The binder, a nanobody, covers a surface of helices, strands and connecting loops on a HicB family antitoxin of a type II toxin-antitoxin system from Acidobacteriota. Both acidic and nonpolar side chains line this surface.

Target sequence: MKNHVFNIVVEEDEHEDGRPAFRAYCPALESMGAATWGDTREEAIKHIGEVLHIIVDELSEEGKEIPPDALISSTRSSAVSVSV

Starting nanobody: QVQLVESGGGLVQPGGSLRLSCAASRSLDDSTQVGWYRQAPGKERESVASHFGGGNTNYADSVKGRFTISRDNAKNTVYLQMNSLKPEDTAVYYCTTIDLGLGTRSWGQGTQVTVSS

Modelled complex:
């Protein structure tokens, strides 16, 4: 089992009706769809973890590596761990 | 598992418009993230647009201002309005859903869009 720690960004956002929301995304994997939302910061973090798990599984099935710049090598970034 | 069927693809001239539709086999709700991806020959599949359960959206930079994703939950349908089409938009377009509660993804079979004079 391998754990990967991803560099993510969590930002305040709004639902279409103006209610507060949080957007979470992994910049290095954004072109592969690594973005989601939540009603709270914690929910957005949970959701981006689920999305990244899906993307990592898809990369593995295609025989592709996770881009190195998606992974954390520093303690100053927001992070989510995904096991594969 | 949700079955997804795309339609609306075809051949269109540069500057033209197309509207893609994606019919889902079951109800779409706020826990379902929907989106469109595309894959051109010899290229990696890329996210084009996402529509989140709360109504917020995300777009690839290459399509911002030209493409609009929407959904009609009453009809279990996702749309992609594509305006000002360019030859580089030529690709197979795939509808996708992610059920955030289950952490599962479904893909459609794809519809071909060709932008050529």
């Amino acid at each position: 089992m391998k754990n990967h720690v991803f560099n993510i960004v969590v930002e305040e956002d709004e639902h279409e009706d103006g209610r507060p929301a949080f957007r979470a995304y992994c910049p290095a994997l954004e072109s592969m769809g690594a973005a989601t939302w939540g009603d709270t910061r914690e929910e957005a973090i949970k959701h981006i973890g689920e999305v990244l798990h899906i993307i990592v599984d898809e990369l593995s099935e295609e025989g592709k590596e996770i881009p190195p710049d998606a992974l954390i090598s520093s303690t100053r970034s927001s992070a989510v761990s995904v096991s594969v | 598992q949700v079955q997804l069927v795309e339609s609306g693809g075809g051949l269109v001239q540069p500057g033209g418009s197309l509207r893609l539709s994606c019919a889902a086999s079951r109800s779409l709700d706020d826990s379902t993230q929907v989106g469109w991806y595309r894959q051109a020959p010899g290229k990696e599949r890329e996210s084009v647009a996402s529509h989140f359960g709360g109504g917020n959206t995300n777009y690839a930079d290459s399509v911002k201002g030209r493409f609009t994703i929407s959904r009609d939950n009453a009809k279990n349908t996702v749309y992609l309005q594509m305006n000002s089409l360019k030859p580089e938009d030529t690709a197979v377009y795939y509808c996708t859903t992610i059920d955030l509660g289950l952490g599962t993804r479904s893909w459609g079979q794809g519809t071909q869009v060709t932008v050529s004079s």

All structures and binding outcomes here come from computational prediction, not from measurement. Numbering is sequential along each chain rather than by an antibody scheme, and every edit is to the binder.

## Variant 1: I98F and R105Y

In CDR3, I98 and R105 both rest on the target's helical I54, and R105 forms a salt bridge with target E58. Making both aromatic is predicted to destabilize the complex greatly, so the starting design stays. No reliable pose emerges. The rings may be too bulky here, but their effects cannot be separated.

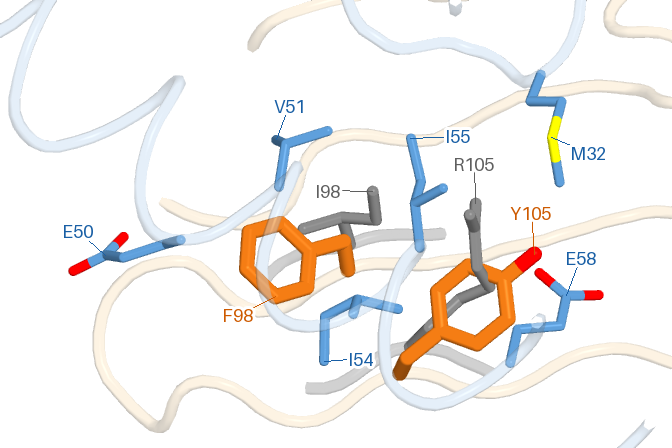
I98F and R105Y near target I54 and E58, with old side chains in gray, new ones in orange and target residues in blue. These views use one predicted model apiece and draw its polar contacts as dashes; the text follows the consensus of the predictions, so the two can differ.

## Variant 2: Q33F and G53Y

Q33 in CDR1 hydrogen-bonds to target T36 and the backbone of A35, while G53 in CDR2 grazes target W37. The variant comes out behind in the prediction and is dropped. Y53 reaches target H15 and W37, but F33 only lies against target G33. The pose shifts, and binder Y37 loses target M32. The added contacts apparently cannot repay the lost hydrogen bonds and displacement.

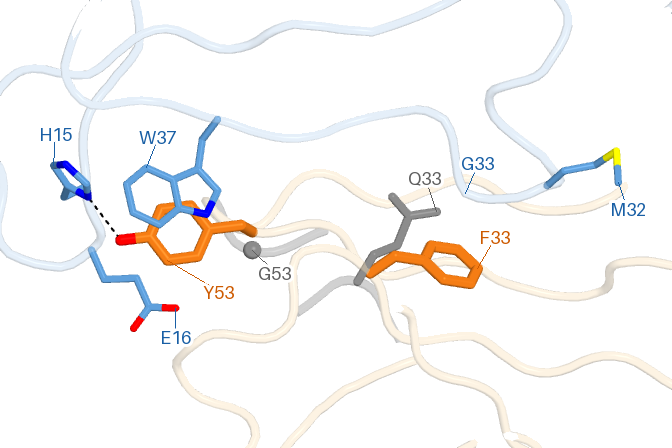
Q33F and G53Y near target H15, G33 and W37, with the old binder overlaid on the new pose.

## Variant 3: L100V and R105N

These CDR3 edits shorten L100, which sits against target H47, and R105, the partner of target I54 and E58. Predicted stability is about the same, and neither is kept. V100 still meets H47 and N105 still meets I54. Framework R45 takes over the salt bridge to E58, which may offset the missing arginine.

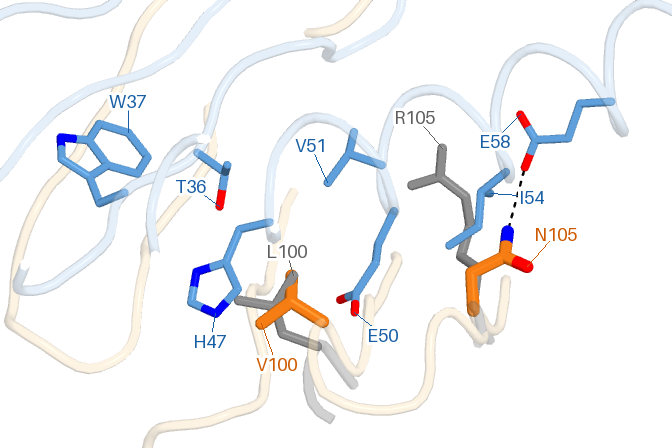
L100V and R105N near target H47, I54 and E58.

## Variant 4: D29S and G101D

D29 in CDR1 has no lasting target contact, and G101 in CDR3 only brushes target E50. The prediction is essentially unchanged, and the edits are left out. Neither new residue holds a contact, which probably explains why moving a negative charge between them matters little.

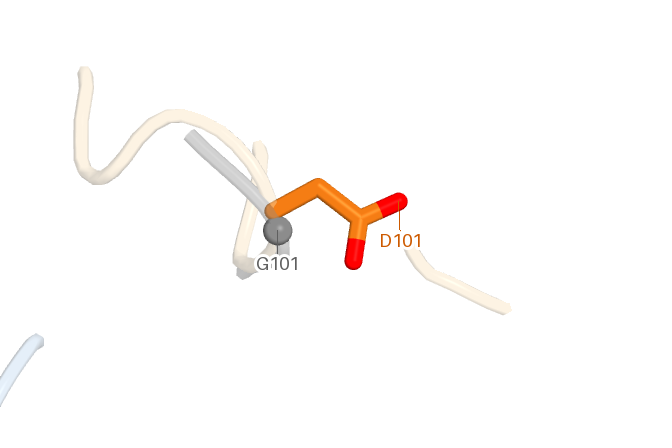
G101D, with no target residue near enough to draw.

## Variant 5: I98A and T104S

Both edits trim CDR3 side chains at target I54, which I98 presses against and T104 skims. The pair is predicted to destabilize the complex and is discarded. S104 skims I54 as before, but A98 hardly reaches it, making lost nonpolar packing the likelier cause.

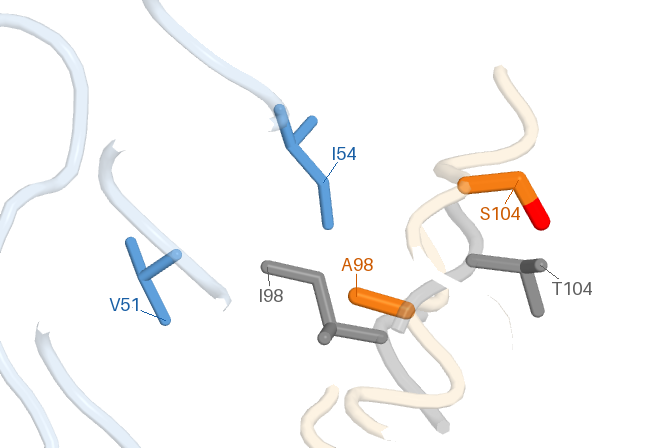
I98A and T104S near target V51 and I54.

## Variant 6: G103S and R105Q

G103 in CDR3 lightly touches target E50 and I54, and R105 pairs with target E58. This variant falls behind in the prediction and is not kept. S103 makes little contact, while Q105 retains its packing on I54 without the salt bridge. Unlike in variant 3, no other residue picks up E58, which may explain the difference.

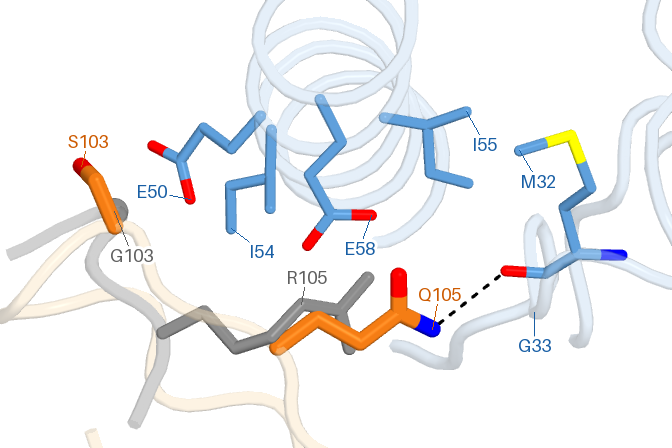
G103S and R105Q near target E50, I54 and E58.

## Variant 7: G54A and G101A

G54 in CDR2 shares a backbone hydrogen bond with target E16, and G101 is at the fringe of target E50. With alanine at both, the prediction holds level, and the starting design remains. A54 exchanges the hydrogen bond for packing on target H15, perhaps an even trade, and A101 makes no steady contact.

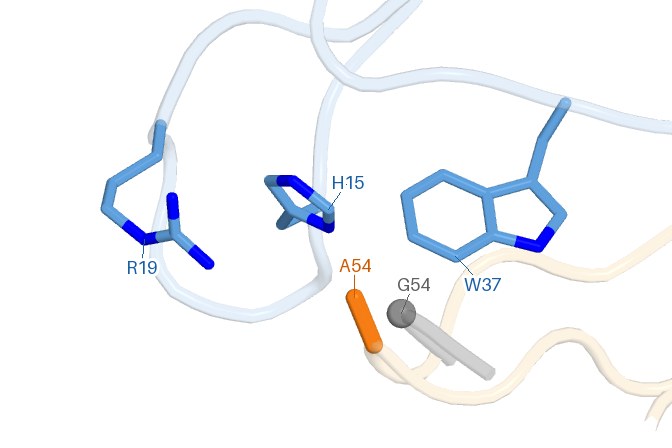
G54A near target H15, R19 and W37.

## Variant 8: I98V and G103L

I98 packs against target I54, and G103 has only glancing contact with target E50 and I54. The edits are predicted to destabilize the complex and are set aside. L103 gains target E50 and H53, but V98 and R105 both loosen from I54, and Q33 loses its bond to target A35. Packing farther along the helix seems a poor substitute.

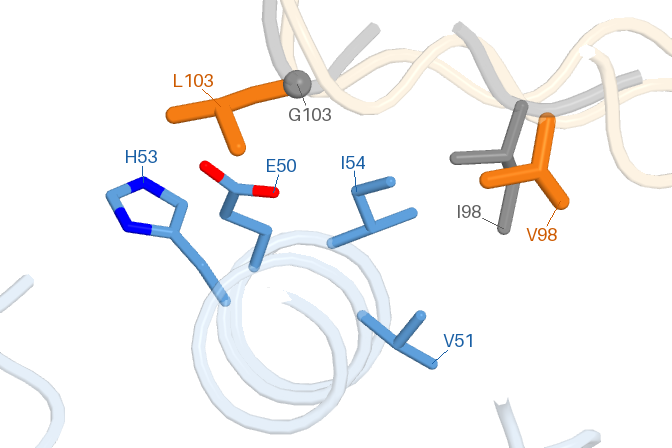
I98V and G103L near target E50, H53 and I54.

## Variant 9: F52R and I98T

F52 in CDR2 covers the target strand at A35, T36 and W37, while I98 covers target I54. The variant comes out far behind in the prediction and is dropped. R52 keeps only W37, and T98 scarcely meets I54. Putting polar groups into two nonpolar contacts at once probably accounts for the large loss.

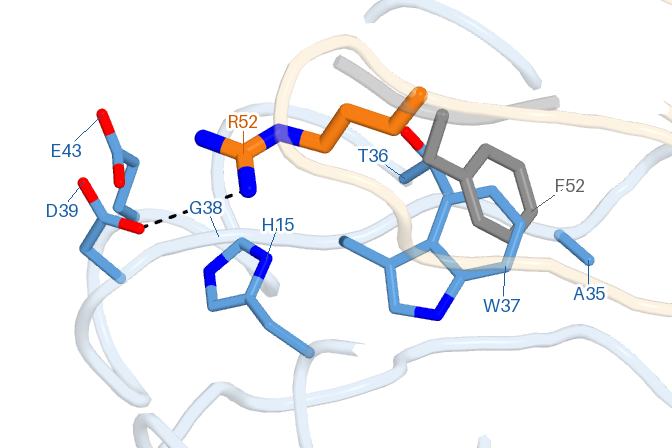
F52R near target A35, T36 and W37.

## Variant 10: N56S and N58E

In CDR2, N56 hydrogen-bonds to target D13 and the E14 backbone, and N58 to target R23. No clear change is predicted, so neither edit is kept. S56 holds only D13. The new binder glutamate forms a salt bridge with R23 but also lies near target E30, so attraction and repulsion may cancel.

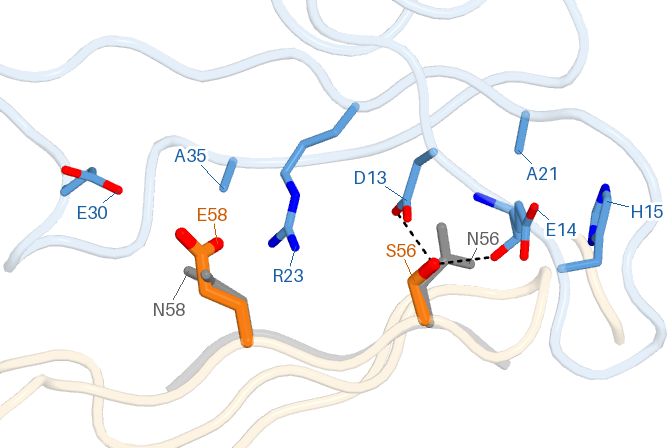
N56S and N58E near target D13, R23 and E30.

## Variant 11: D30I and G103N

D30 in CDR1 just reaches target W37, and G103 just reaches target E50 and I54. The variant ties with the starting design in the prediction and is not adopted. I30 gets no better hold on W37. N103 settles against E50, but that peripheral contact seems to add little.

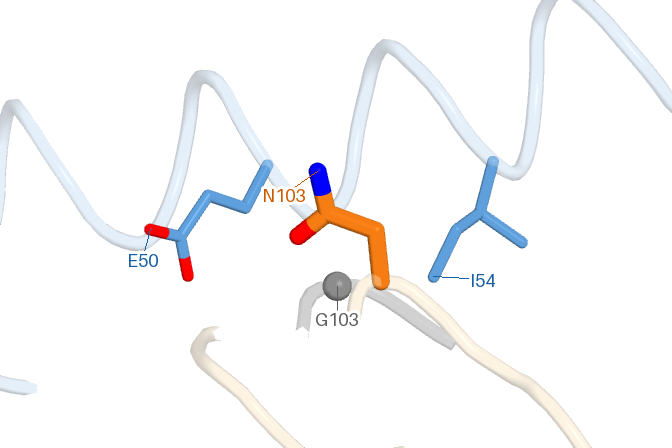
G103N near target E50 and I54.

## Variant 12: D30R

This edit reverses the charge of binder D30, which grazes target W37. It is predicted to stabilize the complex, giving a new best design so far. R30 lies along W37 and forms a salt bridge with target D39, despite the like charge of target R19 nearby. Since isoleucine brought no gain in variant 11, arginine's reach and charge likely matter more than simply removing the acid.

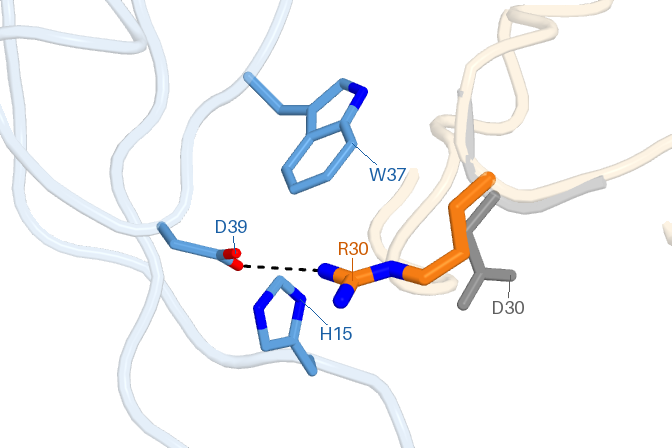
D30R near target H15, W37 and D39.

## Variant 13: S50F and F52G

S50 in CDR2 has no steady target contact, while F52 spans target A35, T36 and W37. Moving the ring leaves the prediction level with the best design so far, and the pair is not kept. F50 takes over A35 and T36, and binder N56 now packs on W37. The strand can apparently be covered from either position.

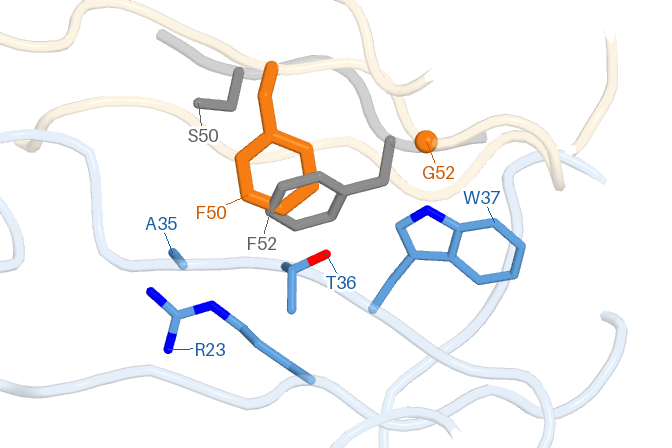
S50F and F52G near target A35, T36 and W37.

## Variant 14: F52G and N56L

These edits replace F52, the cover for target A35 through W37, and N56, which hydrogen-bonds to target D13. The variant comes out ahead in the prediction, and both edits join D30R. L56 packs against target D13, A21, R23 and W37, while binder R30 gains a hydrogen bond to target H15. Removing the ring may make room for leucine's broad contact across the strands.

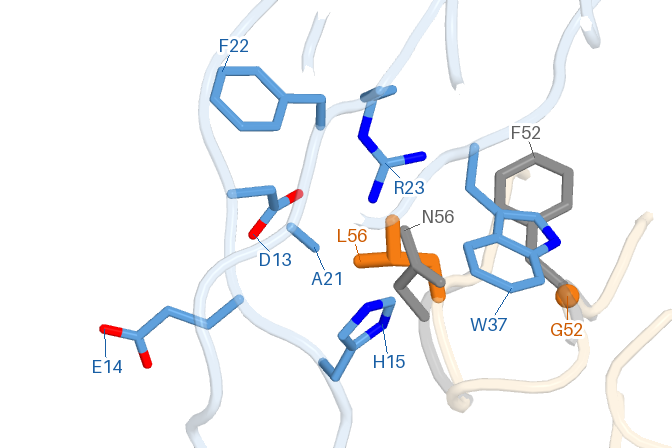
F52G and N56L near target D13, A21, R23 and W37.

## Variant 15: R30S and L56N

R30 engages target H15, W37 and D39, and L56 spans target D13, A21, R23 and W37. Replacing them is predicted to destabilize the complex, so both stay. S30 has no lasting contact, while N56 makes several hydrogen bonds and still meets W37. Those bonds seem insufficient to replace the salt bridge and leucine packing together.

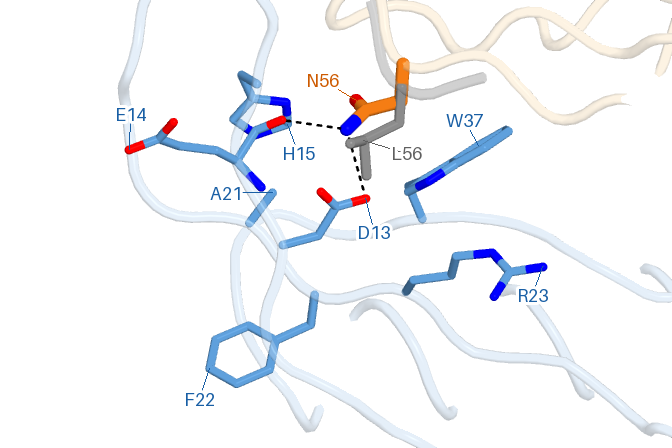
L56N near target D13, H15, R23 and W37.

## Variant 16: L100Y and R105M

L100 now sits against target W37 and H47, and R105 against target I54 and E58. The prediction puts this variant far behind, and it is discarded. Y100 hydrogen-bonds to target T36 but loses W37, and M105 cannot form the salt bridge. Binder R30 also loses W37 and I98 loses target V51, suggesting that the larger ring disturbs neighboring packing.

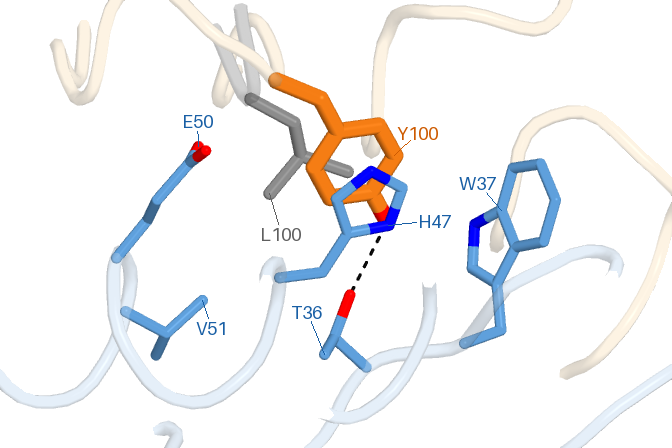
L100Y near target T36, W37, H47 and V51.

## Variant 17: S50F and N58G

In the best design so far, S50 has no steady contact and N58 rests on target A35. The pair is predicted to stabilize the complex and is carried forward. F50 covers target A35 and T36, plausibly refilling the patch F52 vacated, with G58 perhaps giving it room. Binder R30 trades its bond to target H15 for a salt bridge with E43, and CDR2 gains hydrogen bonds to target E16 and R19.

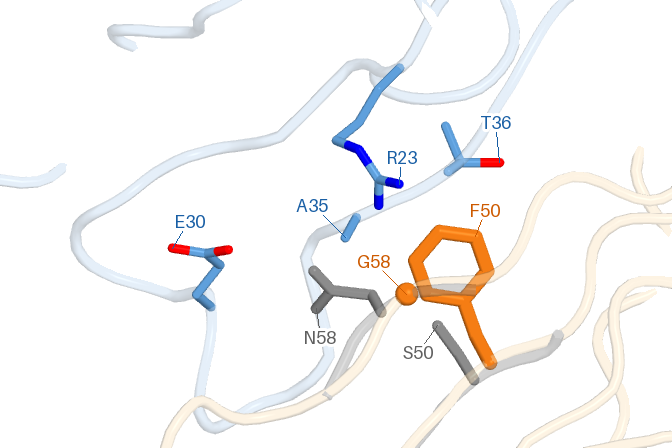
S50F and N58G near target R23, A35 and T36.

## Variant 18: G53D and G54N

G53 skims target W37, and the G54 backbone hydrogen-bonds to target H15 and R19. A large destabilization is predicted, and the glycines stay. D53 adds no contact, and N54 holds H15 but loses R19. Binder R30, F50 and H51 each lose a contact too, so the new side chains may distort a tight CDR2 turn.

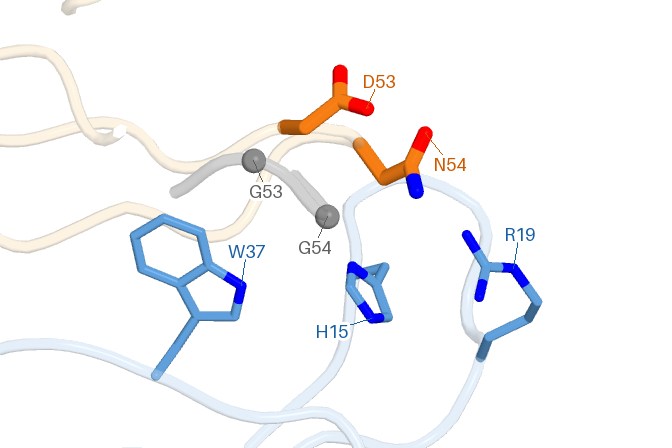
G53D and G54N near target H15, R19 and W37.

## What the predictions favor

The best design overall is variant 17, carrying D30R, S50F, F52G, N56L and N58G. It comes out far ahead of the start in the prediction, with a confidently modelled interface.

Final nanobody: QVQLVESGGGLVQPGGSLRLSCAASRSLDRSTQVGWYRQAPGKERESVAFHGGGGLTGYADSVKGRFTISRDNAKNTVYLQMNSLKPEDTAVYYCTTIDLGLGTRSWGQGTQVTVSS

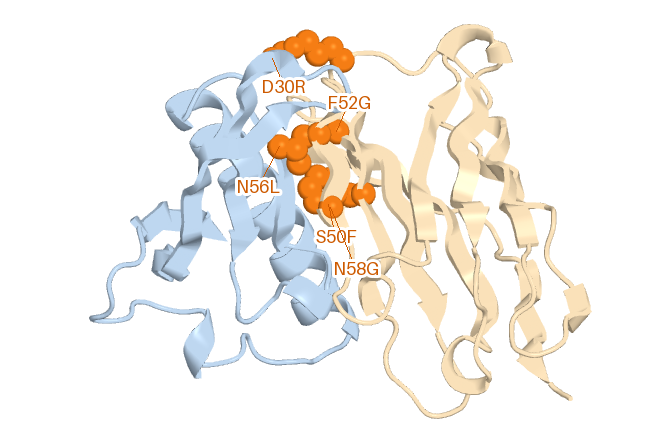
The final complex, with the target in pale blue, the binder in pale orange and the changed side chains as orange spheres.

On the target's strands, the predictions favor nonpolar cover: phenylalanine at binder position 50 over target A35 and T36, and leucine at 56 against target R23 and W37, with glycines at binder 52 and 58. These arrived in pairs, so their individual shares are uncertain. The one isolated gain is arginine at binder 30, long enough to lie on target W37 and reach acidic D39 and E43.

On the target's helix, they favor isoleucine at binder 98 against V51 and I54, a moderate aliphatic side chain at 100 against H47, and a positive partner for E58, supplied by R105. Every variant that changes I98 falls behind in the prediction, though always alongside another edit. Binder Q33 adds hydrogen bonds to the target strand, and framework Y37, E44 and S47 hold target M32, K64 and S31, respectively.

The predictions argue against aromatic rings at the CDR3 contacts, shrinking I98, leaving target E58 unpaired, and crowding the CDR2 turn at binder G53 and G54. Edits at binder 29, 101 and 103 show no predicted benefit.